The binder covers a mostly helical surface of a bacterial nucleotidyltransferase substrate binding protein like protein. Hydrophobic side chains lie among charged and polar ones there, and an adjoining loop presents a tyrosine and a phenylalanine.

Target sequence: MPDSDLVRDILEQMLKATYTIQRRFASIQAPADFLASDEGIDRLDAICMQLIAVGESVKNLDKITGGALLSRYPDIEWRRLMGMRDFLSHHYFDLNEQIVYSVCAKHIPQLQQEIARMLKDLAADSGA

The 81-residue minibinder starts as: GEPRMLVLIVILEDGEIREIIINVPDSEARRVFEEWQQRYAGGEAVIIIGVVNADYPEEDVENFFDFFEQMAEDIADAARQ

Modelled complex:
Amino acid sequence: MPDSDLVRDILEQMLKATYTIQRRFASIQAPADFLASDEGIDRLDAICMQLIAVGESVKNLDKITGGALLSRYPDIEWRRLMGMRDFLSHHYFDLNEQIVYSVCAKHIPQLQQEIARMLKDLAADSGA
Amino acid sequence: GEPRMLVLIVILEDGEIREIIINVPDSEARRVFEEWQQRYAGGEAVIIIGVVNADYPEEDVENFFDFFEQMAEDIADAARQ
């Protein structure tokens, strides 16, 4: 049986990463903004590291729960987040600002909401 | 032998999407990536390139493709706005 404290810790780390991503993304209004200044490039790099960490956490979470947890939350395409980690990890290629922008704008808000719901569900289950 | 890499290329131009997959040895992957990136540099086309090890487990390669295709769709949708 997976350790519920460990599962909760991983989810909390993922949730924190989504808040960090949102704060670093807040001033970015188009993909080109990432490349317009050294500060923009720093934001792109920092967000990319957080996205890689999220994808790794998804892989780890799925492994330790044997697929039983993530399958309960099908509104998130968890396998795509695993693929994201591999895509972003190729360090000898330039970071793709179009892709990072799209993930931040279209996918991170929903992920954050679902992780928060998962944490709430875990708290309710352990109280029952 | 040397690992094989799949270089996935999507070109978004004039509302059309073209997809190209090139299987190359690992030692050639950077050159192919840079050649395609430069070919569309400075133009109005949007190019998206990903590289994945073809010898990875099938599930990992599939997850990579799923992510890449979602990103191409997202970017194509944004370009239509």

Nothing here is measured in a lab: the structures are predicted, and each outcome comes from a computed score of the interface. Every mutant is made from, and compared with, the best design so far, called the incumbent. All edits are to the binder.

What do R30A and F33V do together in the binder's first helix? They leave the score about level, and the incumbent stays. Binder R30 loses its packing and backbone hydrogen bond with target Y92, while binder positions 33 and 51 lose their hold on target F93. These contacts with the loop appear dispensable.

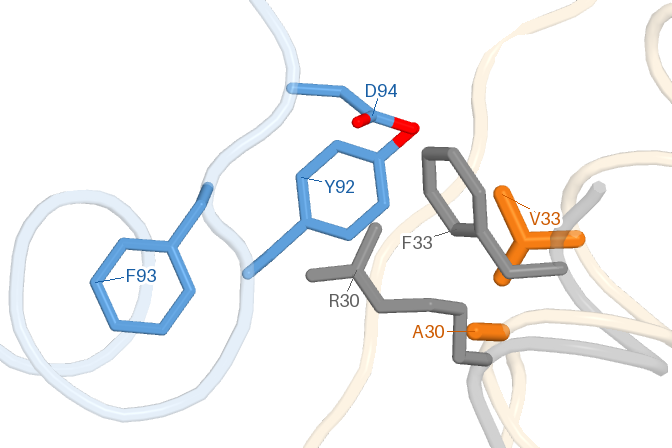
R30A and F33V near target Y92, F93 and D94, with old side chains in gray, new ones in orange and target residues in blue. These views use one predicted model apiece and draw its polar contacts as dashes; the description keeps to bonds found in a majority of the models.

How does D74N, in the second helix, fare? It is predicted to destabilize the complex greatly. The aspartate hydrogen bonds to target S102 and H107 and lies against target K106, but the mutant cannot be placed reliably on the target. Asparagine is nearly the same size, which suggests that negative charge matters beside this lysine and histidine.

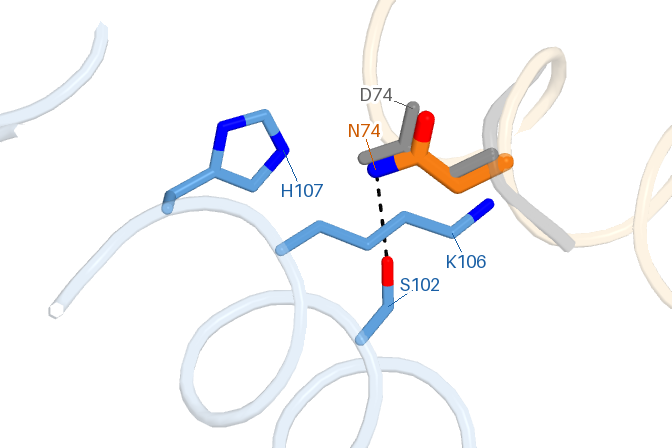
D74N beside target S102, K106 and H107.

What if I47V in the third strand accompanies I75M in the second helix? Predicted stability is essentially unchanged, and neither edit is kept. Binder I47 only grazes the target, and M75 retains target Q98 while losing target I99. Contacts appear between binder M5, Y56 and E62 and target Y92, D86 and R79, respectively, without net benefit.

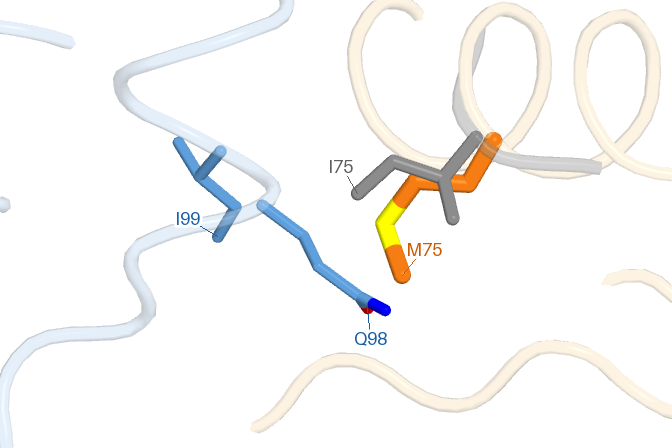
I75M with target Q98 and I99.

How does the complex respond to V52Q in the third strand and N63W in the second helix? This mutant is far inferior by the score. Binder V52 has no lasting contact beforehand, whereas N63 rests against target R79. A bulky tryptophan may not fit there, but the mutant's placement is uncertain and either edit could be responsible.

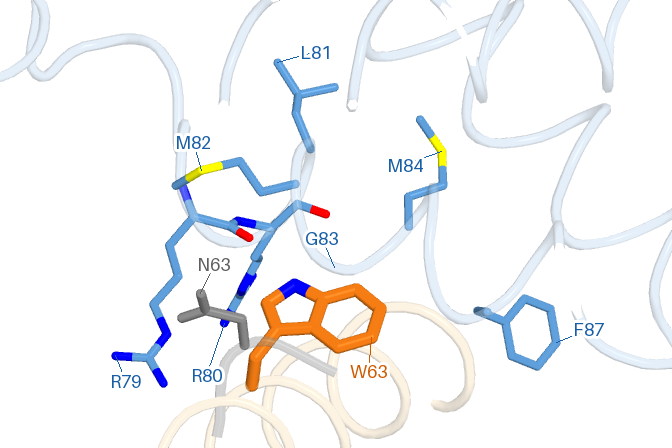
N63W near target R79, R80, G83 and F87.

What follows from F64A and F67N, both in the second helix? The pair is predicted to destabilize the complex severely. Binder F64 covers target D86 and F87, and binder F67 nestles among target R80, G83, M84, F87, I99 and V103. No dependable arrangement emerges without the rings, probably because alanine and polar asparagine cannot replace so much hydrophobic surface.

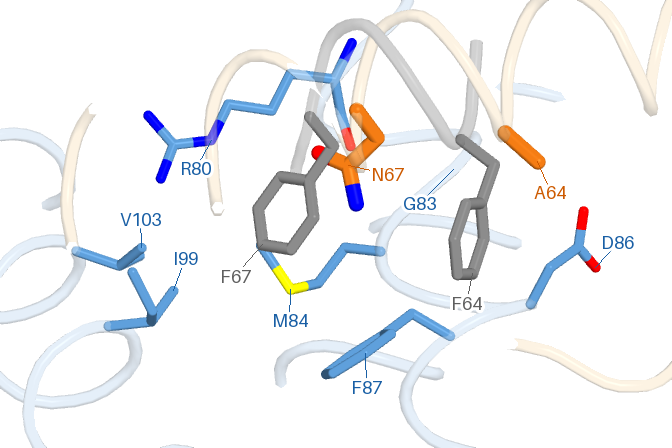
F64A and F67N facing target G83, M84, D86, F87, I99 and V103.

And I48W in the third strand, with M71Y in the second helix? By the score, the result is far inferior. Both original side chains lean on target I99, and the methionine also reaches target V103. Large, rigid rings may crowd this patch, although the modelled complex is too uncertain to show a clash.

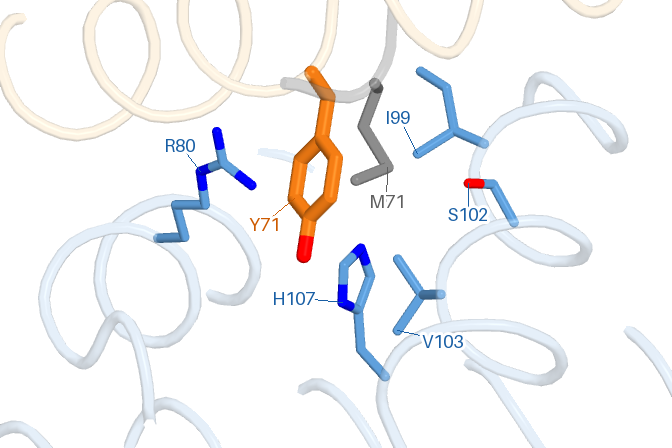
M71Y near target I99, S102, V103 and H107.

What happens with N53P in the third strand and D77E in the second helix? This mutant is predicted to stabilize the complex and becomes the incumbent. Binder D77 only brushes target K106, whereas the longer glutamate forms a salt bridge with it. The proline lightly touches target H90. Binder M5, Y56 and E62 gain the same contacts that brought no benefit with I47V and I75M. The bridge to the lysine is thus a plausible explanation, though neither edit is tested alone.

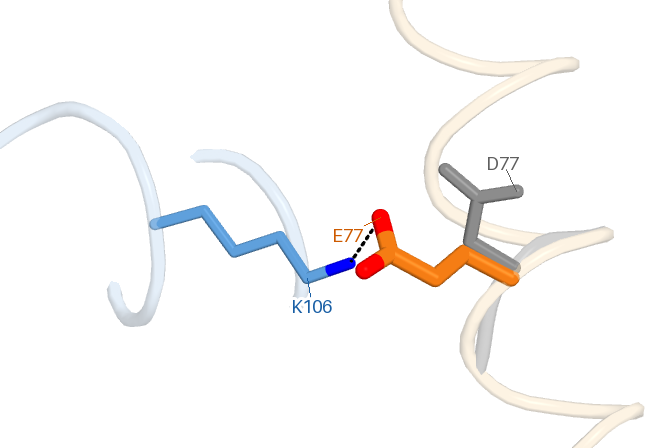
D77E beside target K106.

Where do N63D and E77T, both in the second helix, leave the design? It is inferior by the score, so the incumbent stands. Binder D63 replaces a hydrogen bond to target R79 with a salt bridge, but binder D66 loses its own bridge to that arginine. The short, neutral T77 also gives up the bridge to target K106. These losses seem to outweigh the gain.

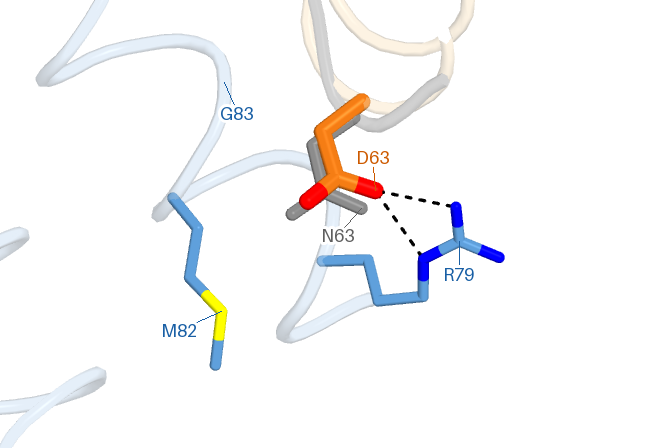
N63D with target R79, M82 and G83.

What about N63G and I75Q in that same helix? Together they are predicted to destabilize the complex strongly. Glycine removes the hydrogen bond to target R79, and glutamine fails to keep the isoleucine's contact with target Q98. Binder I48 also parts from target I99. Glycine's tendency to loosen helices could add to the cost, but the two effects cannot be separated.

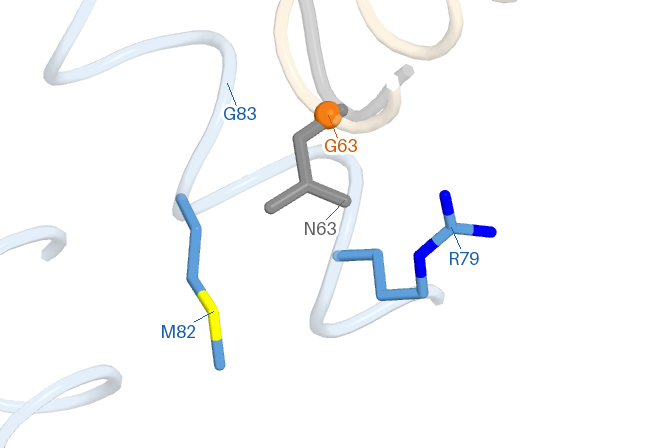
N63G near target R79, M82 and G83.

How does F67W perform on its own? The mutant is far inferior by the score. Tryptophan keeps most of the phenylalanine's neighbours but loses target V103, and the salt bridge from binder E62 to target R79 disappears. The larger ring probably fits this hollow poorly and disturbs how the helix sits.

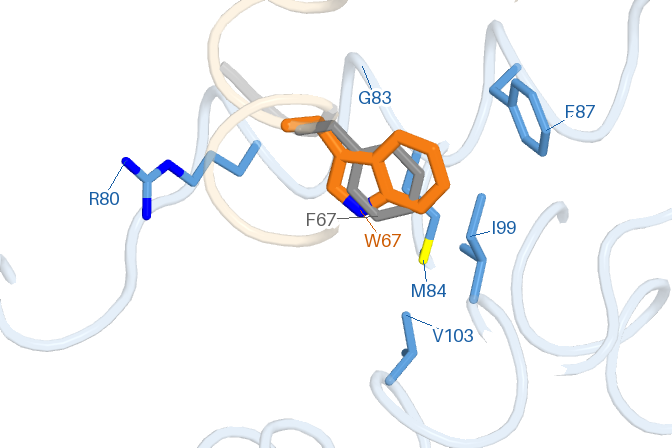
F67W among target R80, G83, M84, F87, I99 and V103.

What comes of R30M in the first helix plus F68L in the second? The score hardly moves, and the incumbent remains. Binder position 30 switches from target F93 to Y92, and L68 meets target F87 just as the phenylalanine does. An aliphatic side chain seems adequate there. Binder Y56 loses touch with target H90, perhaps offset by new hydrogen bonds from binder R4 and D26 to target Y92.

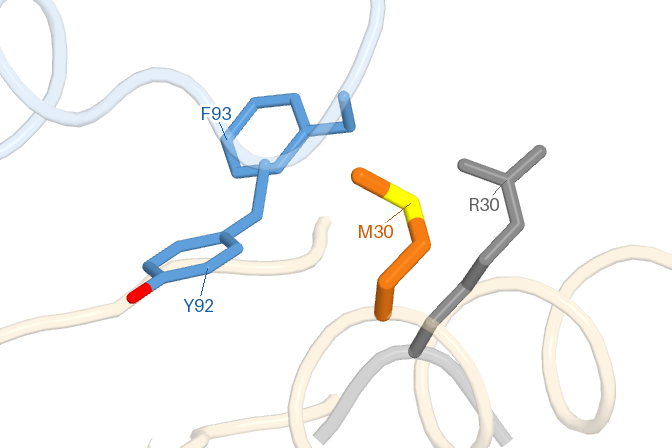
R30M beside target Y92 and F93.

What is the effect of Y56F, in a binder loop? It is predicted to destabilize the complex by a wide margin. The ring still lies against target D86 and H90, but the hydrogen bonds to both vanish, as does the one from binder N63 to target R79. Since the edit removes only a hydroxyl, that group's bonding is the likely source of tyrosine's advantage.

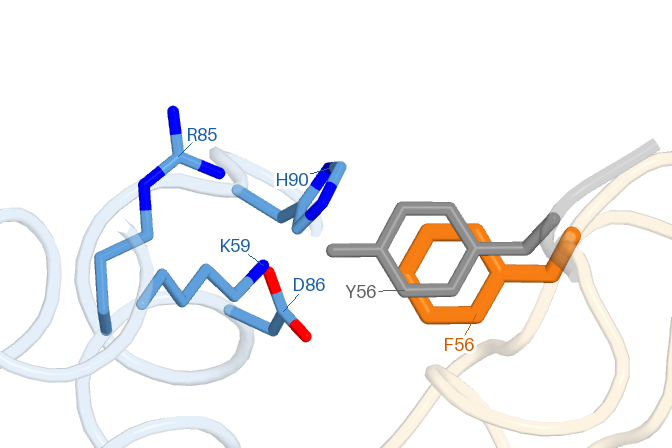
Y56F with target K59, R85, D86 and H90.

How do R30D and Y56E compare with the incumbent? They make a far inferior design by the score. Binder position 30 leaves target F93, while E56 loses the tyrosine's packing and hydrogen bonds and puts a negative charge near target D86. Repulsion there is a reasonable suspect, though R30D may contribute.

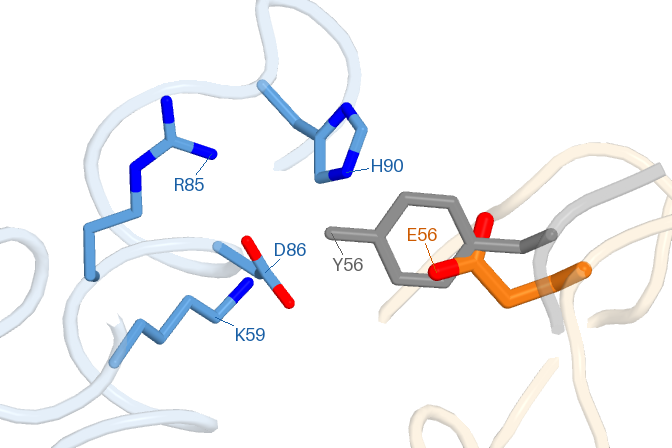
Y56E near target K59, R85, D86 and H90.

What does D74E do? It leaves predicted stability about the same and is not carried forward. Glutamate preserves the hydrogen bonds to target S102 and H107 and the contact with target K106. Set beside D74N, this suggests that charge matters more here than side-chain length.

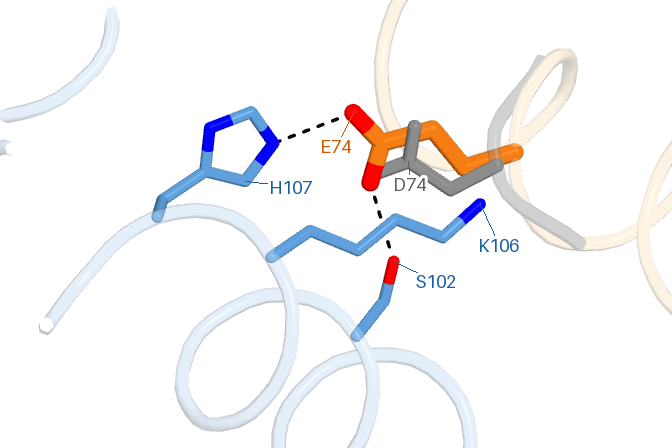
D74E alongside target S102, K106 and H107.

How does D26E, in the first helix, turn out? The mutant is superior by the score and takes over as incumbent. The aspartate has no consistent contact, and the glutamate only skims target Y92, so the contacts do not explain the gain. Glutamate's greater preference for helices is one possibility.

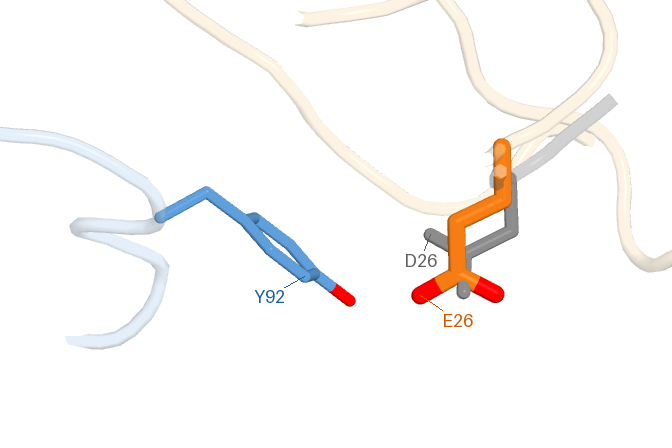
D26E near target Y92.

What results from Q70S in the second helix? The edit is predicted to destabilize the complex and is dropped. Glutamine hydrogen bonds to target R80 and lies against both it and target H107. Serine still touches the arginine but appears too short to keep the bond or reach the histidine.

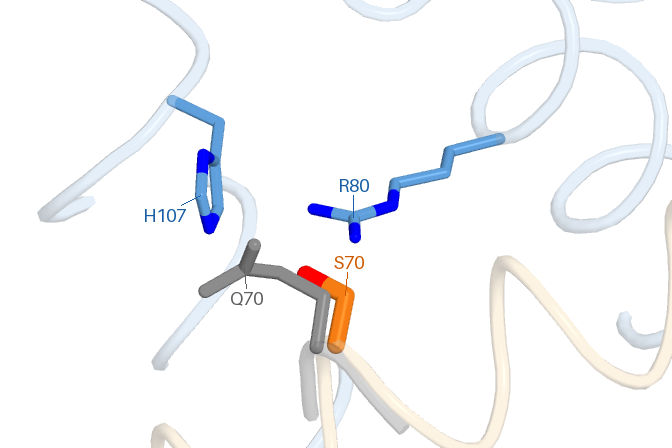
Q70S with target R80 and H107.

What if F33V is combined with F64I? The pair is predicted to stabilize the complex greatly, giving a new incumbent. Binder V33 keeps the contact with target F93. Binder I64 stays against target D86 but meets target G83 in place of F87. A compact, branched side chain may settle well into the space that glycine leaves. However, F33V has otherwise appeared only with R30A in an earlier design, so neither edit can take sole credit.

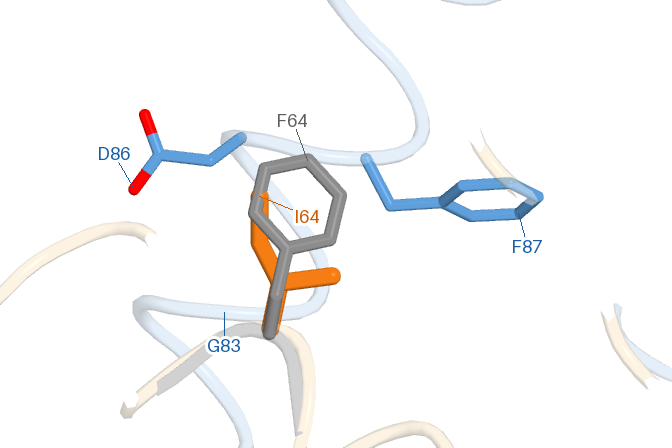
F64I beside target G83, D86 and F87.

How do A29Y in the first helix and D60W in the second fare? The score rates this mutant inferior, and neither edit is kept. Tyrosine settles against target Y92, and tryptophan replaces a like-charge approach to target D86 with packing. Yet binder Y56 now bonds to the backbone of target D86 instead of its side chain, and binder F67 loses target F87. The added bulk may disturb more valuable contacts.

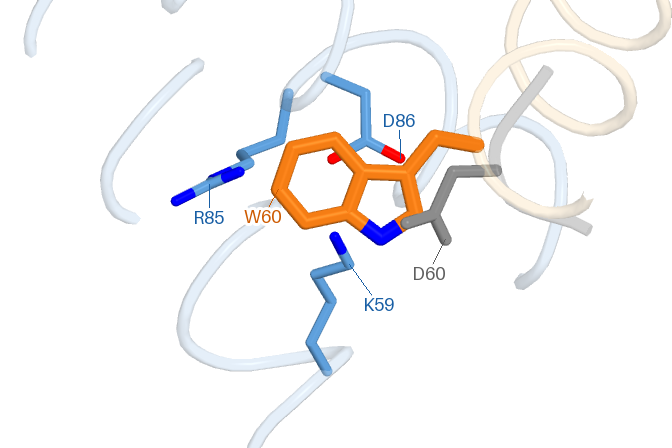
D60W near target K59, R85 and D86.

What happens when F67M accompanies D74N? The edits are predicted to destabilize the complex sharply. They remove the ring seated among target M84, F87 and V103 and the charge beside target K106, and no trustworthy placement remains. D74N alone is very damaging in the starting design, so this says little about methionine itself.

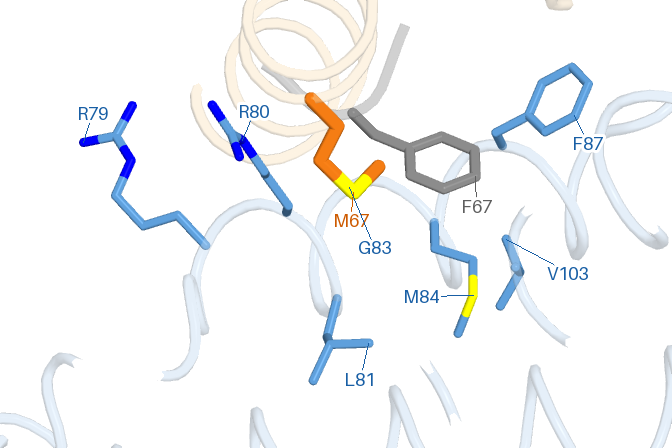
F67M, with the mutant laid onto the incumbent's pose, near target R80, G83, M84, F87 and V103.

The best design overall carries D26E, F33V, N53P, F64I and D77E. It is far superior to the start by the score, and its interface is predicted with confidence.

Its sequence is: GEPRMLVLIVILEDGEIREIIINVPESEARRVVEEWQQRYAGGEAVIIIGVVPADYPEEDVENIFDFFEQMAEDIAEAARQ

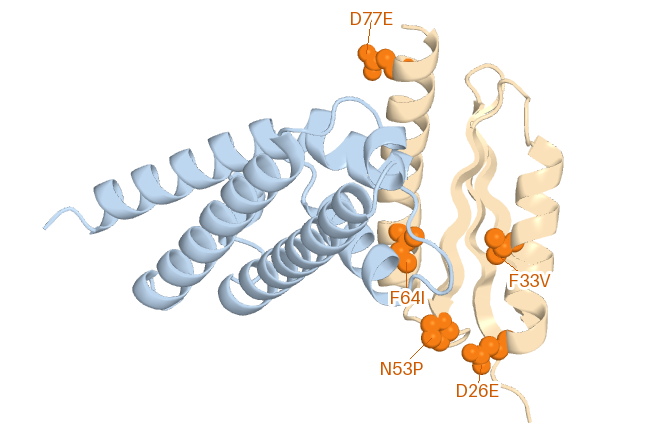
The whole final complex, with the target in pale blue, the binder in pale orange and side chains that differ from the start as orange spheres.

The predictions favor a binder whose second helix lays closely fitting hydrophobic side chains across target G83, M84, F87, I99 and V103. Phenylalanine is the best residue tried at binder position 67. Around it, the best design has I64, I48 and M71, and position 68 appears to accept phenylalanine or leucine.

They also favor specific polar partners around that centre. Binder position 56 needs tyrosine's hydroxyl for target D86 and H90, position 74 an acid for target S102, K106 and H107, and position 70 glutamine's reach for target R80. Evidence from paired edits supports binder E77 opposite target K106 and binder N63 opposite target R79. The first helix, facing the target's aromatic loop, is more tolerant, with glutamate preferred over aspartate at binder position 26.

On the binder, the predictions argue against neutralizing position 74, removing the hydroxyl at 56, shortening 70 or enlarging 67. Less certainly, because these edits come in pairs, they discourage an acid at 56, glycine at 63, small or polar residues at 64 and 67, and bulky aromatics at 48, 60, 63 and 71.